Biochemist: This site on the MOSC domain-containing protein from Arcobacter mixes lysines and arginines with small polar groups and exposed hydrophobic side chains. How does a binder satisfy the charges while covering the greasy parts? We start with an 85-residue helical minibinder.

Target sequence: MNNIIGKVIGTFSATKDTTLDYRPEVKSLNLIKDFGIEHDKFAGKKLDRTVLIVGIESYEIAKRQGINLKYGSLGENILVDFDPHNYKVGDIFNIENTQIEITQICTVCSHLSKFDKKLPKLLNMHRGLYCKILTNGIVKKQMNVAIKES

Starting binder: GDEELKARLRRALRERLGLEDDAVDDLQAVFEYNIIDQGQGEEMDPEQQKALGQDIEEAVLEHDLDEKLDDIEAILEELSEKYRQ

Folding the sequences together gives this model.
């Protein structure tokens, strides 16, 4: 049973040529099973962690501490309007015909200290979730996200 | 102290592995957070080791250093042992 839990509010990807401190926003993500996001610099590498999903709550937590981050700064490919940390490894997000499975809770990213030294600890429980791609598909802003709990 | 170990880390990463400044900066941040700030001279428990491993892998993937992962881990472990002494 698929319950709609929110929507995609941003899609982000960096190529190997990207030099920005954040992942640029893109119009869409082409998710490819057993590969990754087309043109993304992490495609073809760790196939169980080719997608990073982050919720808006993570940015609000930083903002309440006076830390204003441009979207894409937490390394996410998919930004959503709900808190994905309410779900667990093995749960599956459905976004249109695309399915991604939560494989790992991201707990540390010391790179964030370049923005503010407090960020790695501050966002420890809200850093994001790594996912693997189960089905091919396109992800865009405004698409509904549904959950299939394992 | 801490500044001497960080200087040794940066030198090892540059001279032994030929890493660029941005990769060196990120790996220094990994050392500072996981080993200095969280570890504080104590031996790491399994959860801390897992977090360190994840942090290293993220930096390695960011800078396309997959083939140097073992060498990077060896340098970080070498300096972690000196810090604990």

Structural biologist: Any polar group it buries needs a partner to replace water. All the structures and binding effects we discuss are computed, not measured.

Biochemist: Round one edits the binder's helix 3 with E57Y and A59S. What happens?

Structural biologist: Computed binding goes down, with no reliable pose. Tyrosine cannot reproduce Glu57's salt bridge to the target's Arg49, a plausible cost, while Ala59 only grazes the target's His111.

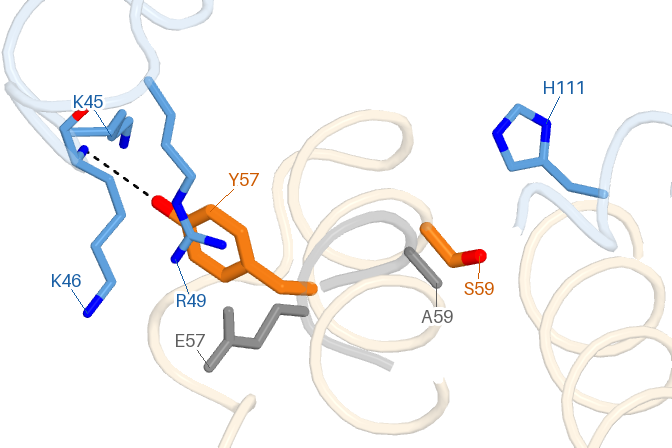
E57Y and A59S near Arg49 and His111, with old side chains gray, new ones orange and target residues blue. In every panel, a dashed line is a polar contact in that particular model; the description keeps to bonds found in a majority of the models.

Biochemist: Back on the starting design, what about Y33E, E62W and D64E?

Structural biologist: The calculation disfavors them and leaves the placement uncertain. Tyr33, in helix 2, lies against the target's Val108, Ser110 and Pro120, a surface probably ill-suited to a carboxylate. Glu62 and Asp64 pair with the target's Lys41 and Lys45, and only the edit at 64 preserves charge.

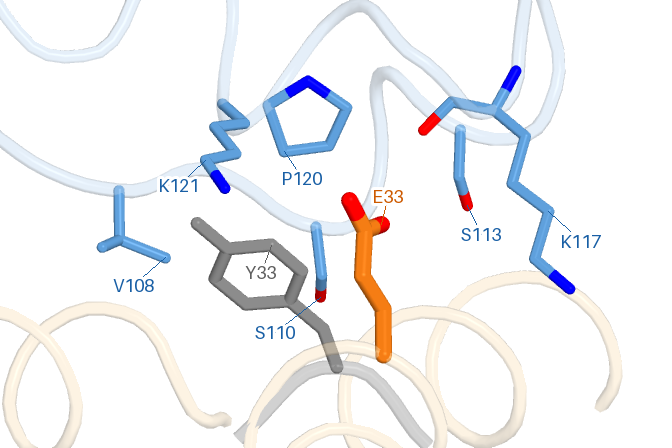
Y33E, overlaid on the earlier pose, near Val108, Ser110 and Pro120.

Biochemist: And D55Y, E57W and L61I?

Structural biologist: They are predicted to weaken binding, without a trustworthy pose. Aromatics replace the acids that engage the target's Ser110 and Arg49, perhaps the main cost. Leu61, against the target's Phe42 and Lys45, changes only in shape.

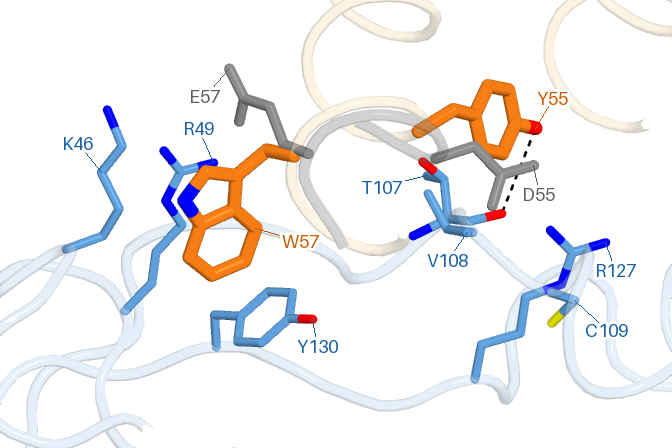
D55Y and E57W near Arg49, Val108 and Cys109.

Biochemist: Next come Q54M and E58Y.

Structural biologist: The modelled interface improves greatly, making this the running best. Met54 trades glutamine's hydrogen bond to the target's Thr107 for packing against Gln104, Val108 and Tyr130. Tyr58 gives up glutamate's bond to Tyr130, but covers the target's Phe42, Val108 and His111 and hydrogen-bonds to Arg23. A ring with a polar tip seems suited to this mixed patch, though the edits share the credit.

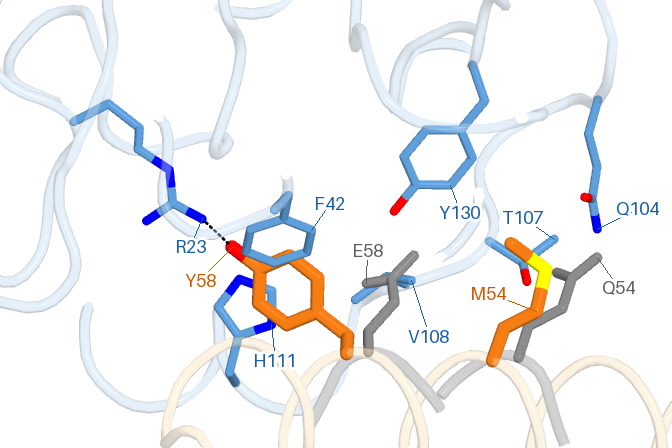
E58Y and Q54M among Arg23, Phe42, Gln104, Val108, His111 and Tyr130.

Biochemist: Building on that, A29Q and M54I?

Structural biologist: Computed binding goes down sharply. Gln29 touches the target's Ser110 as alanine does, while Ile54 exchanges the target's Val108 for Arg49. The binder's Asp55 loses its hydrogen bonds to Cys109 and Ser110, so either bulk at 29 or branching at 54 may disturb the fit.

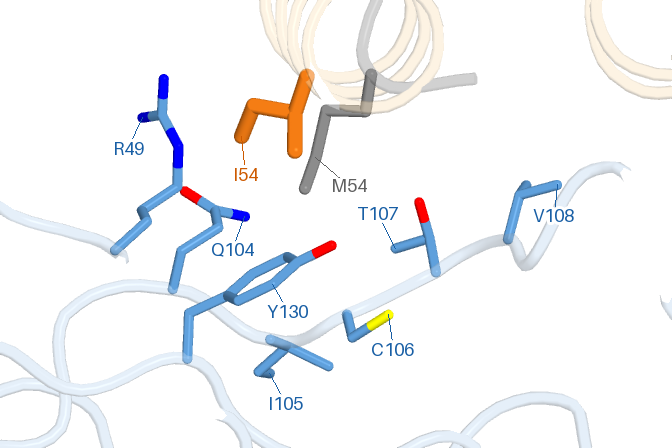
M54I near Arg49, Gln104, Val108 and Tyr130.

Biochemist: How do D26A, Y58D and R84Q fare?

Structural biologist: They are strongly disfavored by the calculation. Asp58 hydrogen-bonds to the target's Tyr130 but forfeits the ring's packing and its bond to Arg23. That looks like the main loss, since binder position 26 hardly reaches the target and 84 has no lasting contact.

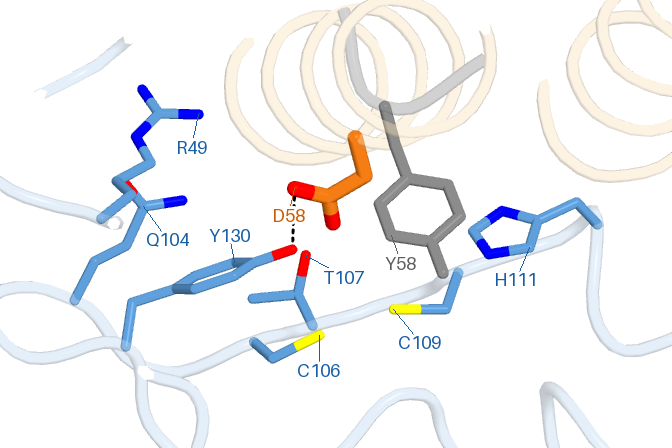
Y58D near Arg49, His111 and Tyr130.

Biochemist: What about L61V with E62I?

Structural biologist: The modelled interface deteriorates severely, leaving no dependable pose. In the running best, Glu62 forms salt bridges with the target's Arg23 and Lys41, which isoleucine cannot do. Valine may also be too short to match Leu61's packing on the target's Phe42 and Lys45.

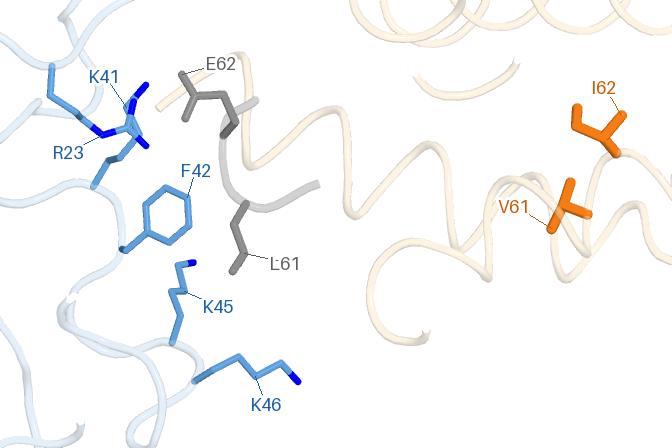
E62I and L61V, overlaid on the earlier pose, near Arg23, Lys41, Phe42 and Lys45.

Biochemist: Then V30A and E57K?

Structural biologist: This pair is predicted to weaken binding. Glu57 pairs with the target's Lys46 and Arg49, whereas Lys57 holds no contact, presumably repelled by like charges. The binder's Tyr58 also loses its bond to Arg23. Either residue at 30 just brushes the target's Ser110.

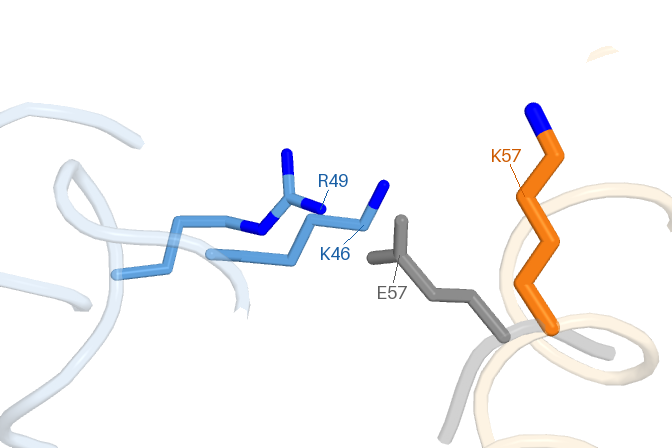
E57K beside Lys46 and Arg49.

Biochemist: And A29Y with E57D?

Structural biologist: Computed binding goes down steeply, and the pose is uncertain. Ala29 sits against the target's Ser110, where tyrosine may not fit. Aspartate keeps Glu57's charge but may fall short of the target's Lys46 and Arg49.

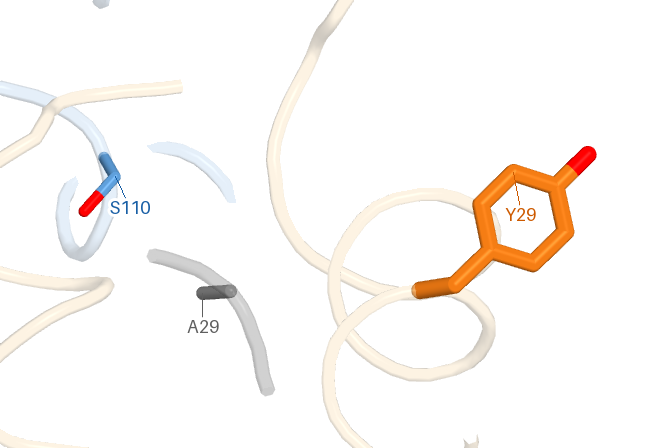
A29Y, overlaid on the earlier pose, beside Ser110.

Biochemist: What do D55E and D64N do?

Structural biologist: They are favored by the calculation and join the running best. Glu55 keeps aspartate's hydrogen bonds to the target's Cys109 backbone and Ser110, adds one to the Ser110 backbone, and packs on Val108 and Ser110. Its extra methylene probably helps it reach the loop's backbone NH groups, natural partners for a carboxylate. Meanwhile, Asn64 swaps a salt bridge with the target's Lys16 for packing, and the binder's Met54 shifts onto Arg49.

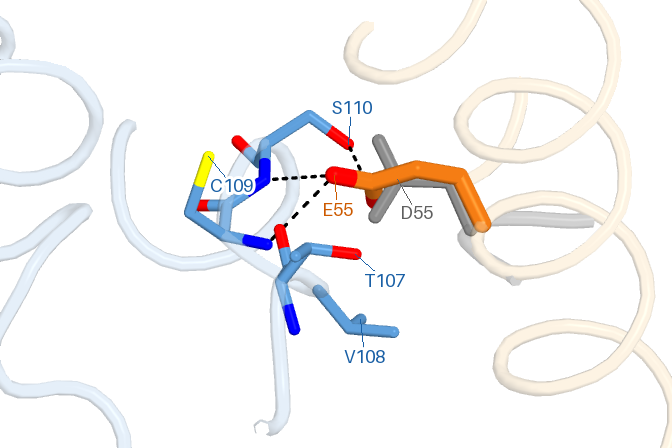
D55E beside Val108, Cys109 and Ser110.

Biochemist: From there, E55A and Y58L?

Structural biologist: They are predicted to weaken binding greatly, with no credible pose. Alanine cannot make Glu55's side-chain hydrogen bonds to the target loop, and leucine lacks both Tyr58's ring and a hydroxyl for the target's Arg23.

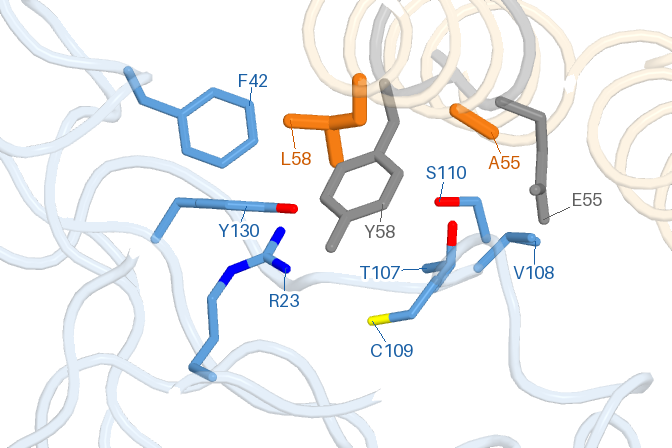
Y58L and E55A near Arg23, Phe42, Cys109 and Ser110.

Biochemist: How about Y33E, E57D and D66A?

Structural biologist: The modelled interface deteriorates markedly, and placement is unreliable. The edits remove the ring covering the target's Cys109, Ser110 and Pro120, shorten the acid facing Lys46 and Arg49, and delete the charge that binder loop residue Asp66 offers Lys45. Any could contribute.

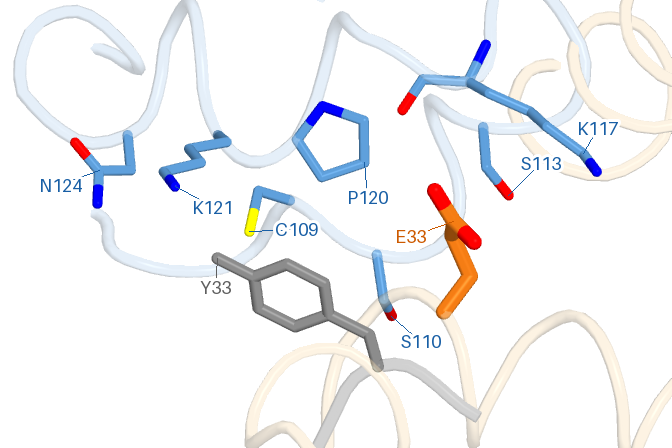
Y33E, overlaid on the earlier pose, near Cys109, Ser110 and Pro120.

Biochemist: And D26S, A29V and E55P?

Structural biologist: The calculation heavily disfavors them and settles on no pose. Proline removes Glu55's carboxylate and probably distorts helix 3. Serine cannot keep Asp26's salt bridge with the target's Lys114, and valine adds bulk near the target's Ser110.

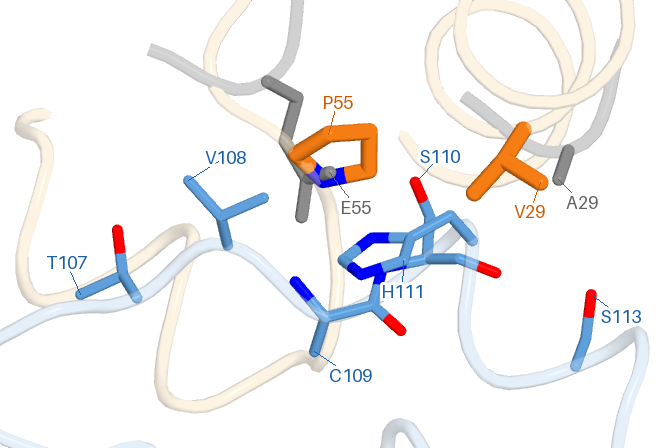
E55P and A29V, overlaid on the earlier pose, near Cys109, Ser110 and His111.

Biochemist: Next, V30F, Y33R and E62K.

Structural biologist: Computed binding goes down a long way, with the pose in doubt. Lys62 would bring positive charge to the target's Arg23 and Lys41, where glutamate pairs. Arginine replaces the ring against the target's Pro120, and phenylalanine might crowd its Ser110.

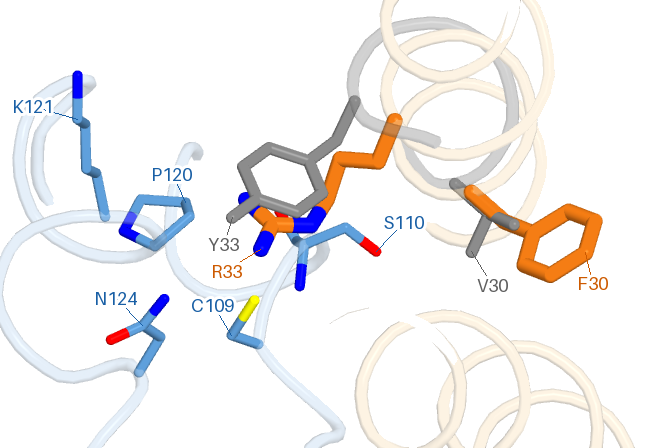
Y33R and V30F, overlaid on the earlier pose, near Ser110, Pro120 and Lys121.

Biochemist: What of V60A, L61I and E77Q?

Structural biologist: These are predicted to strengthen binding and enter the running best. Ile61 packs on the target's Phe42 and Lys45 as leucine does, while binder positions 60 and 77 make no steady contact. The binder's Asn34 gains a hydrogen bond to Ser110 and Met54 regains Gln104, but the contacts don't reveal which edit is responsible.

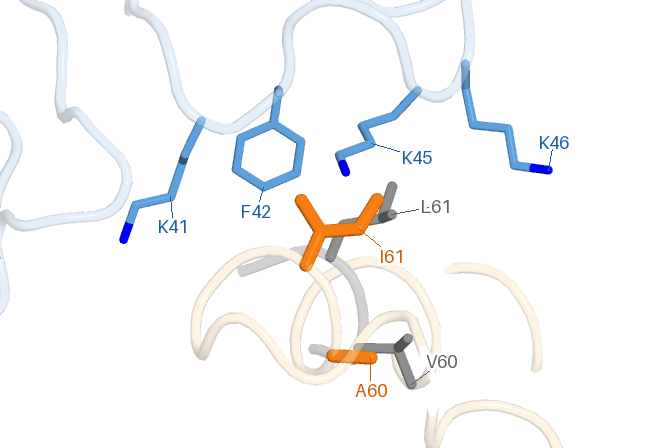
L61I and V60A near Phe42 and Lys45.

Biochemist: On that design, V30A and I36F?

Structural biologist: The modelled interface deteriorates. Ala30 makes a backbone hydrogen bond to the target's Ser110, which valine only skims, but the binder's Asn34 loses its bond there. Neither residue at 36 holds a target contact, so the cause is unclear.

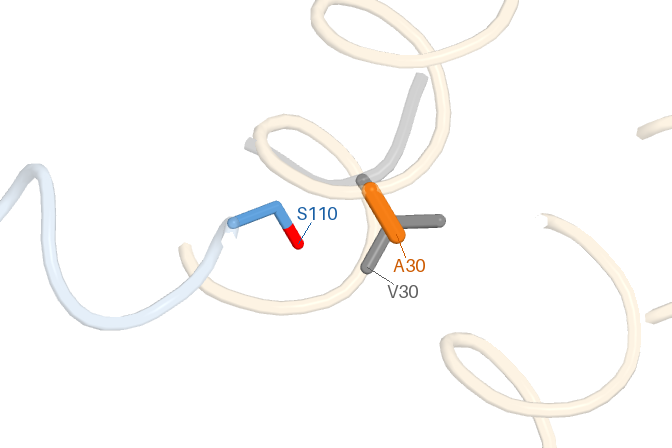
V30A beside Ser110.

Biochemist: And E20S, Y58D and L76F?

Structural biologist: Computed binding goes down substantially. Asp58 finds a salt bridge with the target's Arg49, bonds to Tyr130 and still touches Phe42, but loses tyrosine's contacts with Arg23, Val108 and His111. Binder positions 20 and 76 stay off the interface, suggesting that a new charge pair cannot replace the ring.

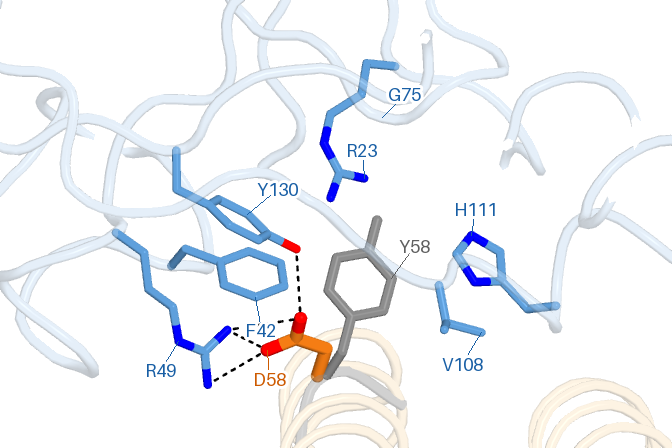
Y58D among Arg23, Phe42, Arg49, Val108, His111 and Tyr130.

Biochemist: What about G1N and Y83A?

Structural biologist: Computed binding is essentially unchanged, so the running best stands. These positions, at the binder's ends, make no persistent target contact before or after.

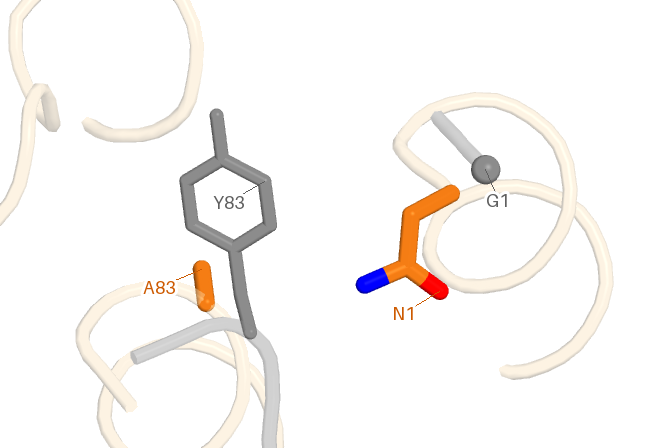
G1N and Y83A, with no target residue close enough to draw.

Biochemist: And E55M with E57G?

Structural biologist: They are strongly disfavored by the calculation, which gives no reliable pose. Methionine has roughly glutamate's length but no carboxylate for the target's Cys109 and Ser110. Glycine abandons the salt bridges to the target's Lys46 and Arg49 and may loosen the helix.

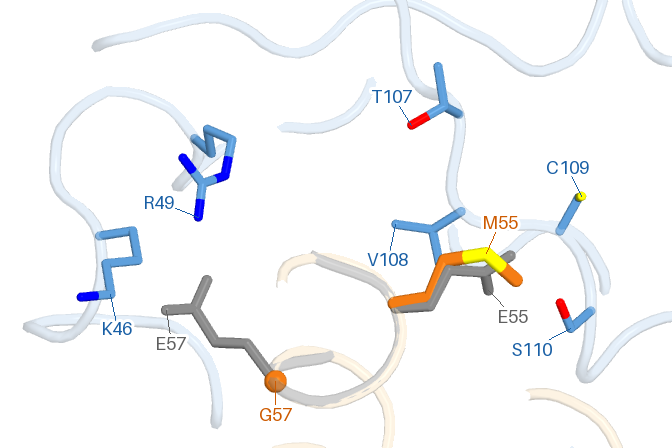
E55M and E57G, overlaid on the earlier pose, near Lys46, Arg49, Cys109 and Ser110.

Biochemist: Which design comes out best overall?

Structural biologist: The one carrying Q54M, D55E, E58Y, V60A, L61I, D64N and E77Q. Its modelled interface is confident and greatly improved over the start.

Final binder: GDEELKARLRRALRERLGLEDDAVDDLQAVFEYNIIDQGQGEEMDPEQQKALGMEIEYAAIEHNLDEKLDDIEAILQELSEKYRQ

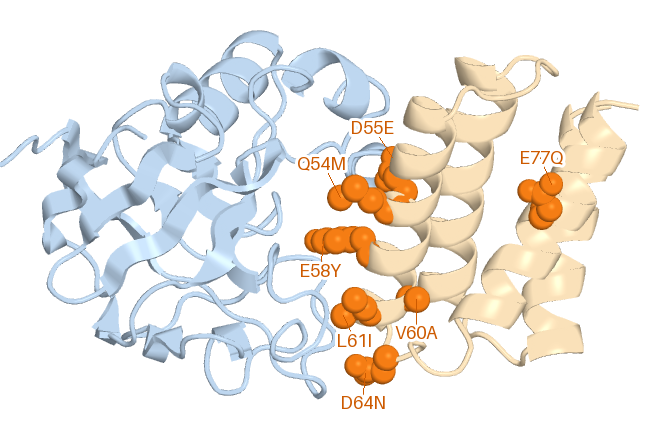
The final complex, with the target pale blue, the binder pale orange and changed side chains as orange spheres.

Biochemist: So what does this target want from a binder?

Structural biologist: The predictions favor packing groups surrounded by acids, though every round combines edits, so individual preferences are inferences. Helix 3 carries most of the interface. It favors tyrosine at 58 for the target's Phe42, Val108, His111 and Arg23, and glutamate at 55 for the Cys109 and Ser110 backbone. Flexible methionine suits 54, isoleucine or leucine suits 61, and glutamates at 57 and 62 meet the target's lysines and arginines.

Helix 2 supplies Tyr33 against the target's Pro120, Asn34 for Ser110, and a small residue at 29. At the edges, the binder's Asp26, Asn64 and Asp66 meet Lys114, Lys16 and Lys45. The calculations argue against positive charge at 57 or 62, shortening the acid at 57, removing it at 55, adding bulk at 29, or giving up either interface tyrosine.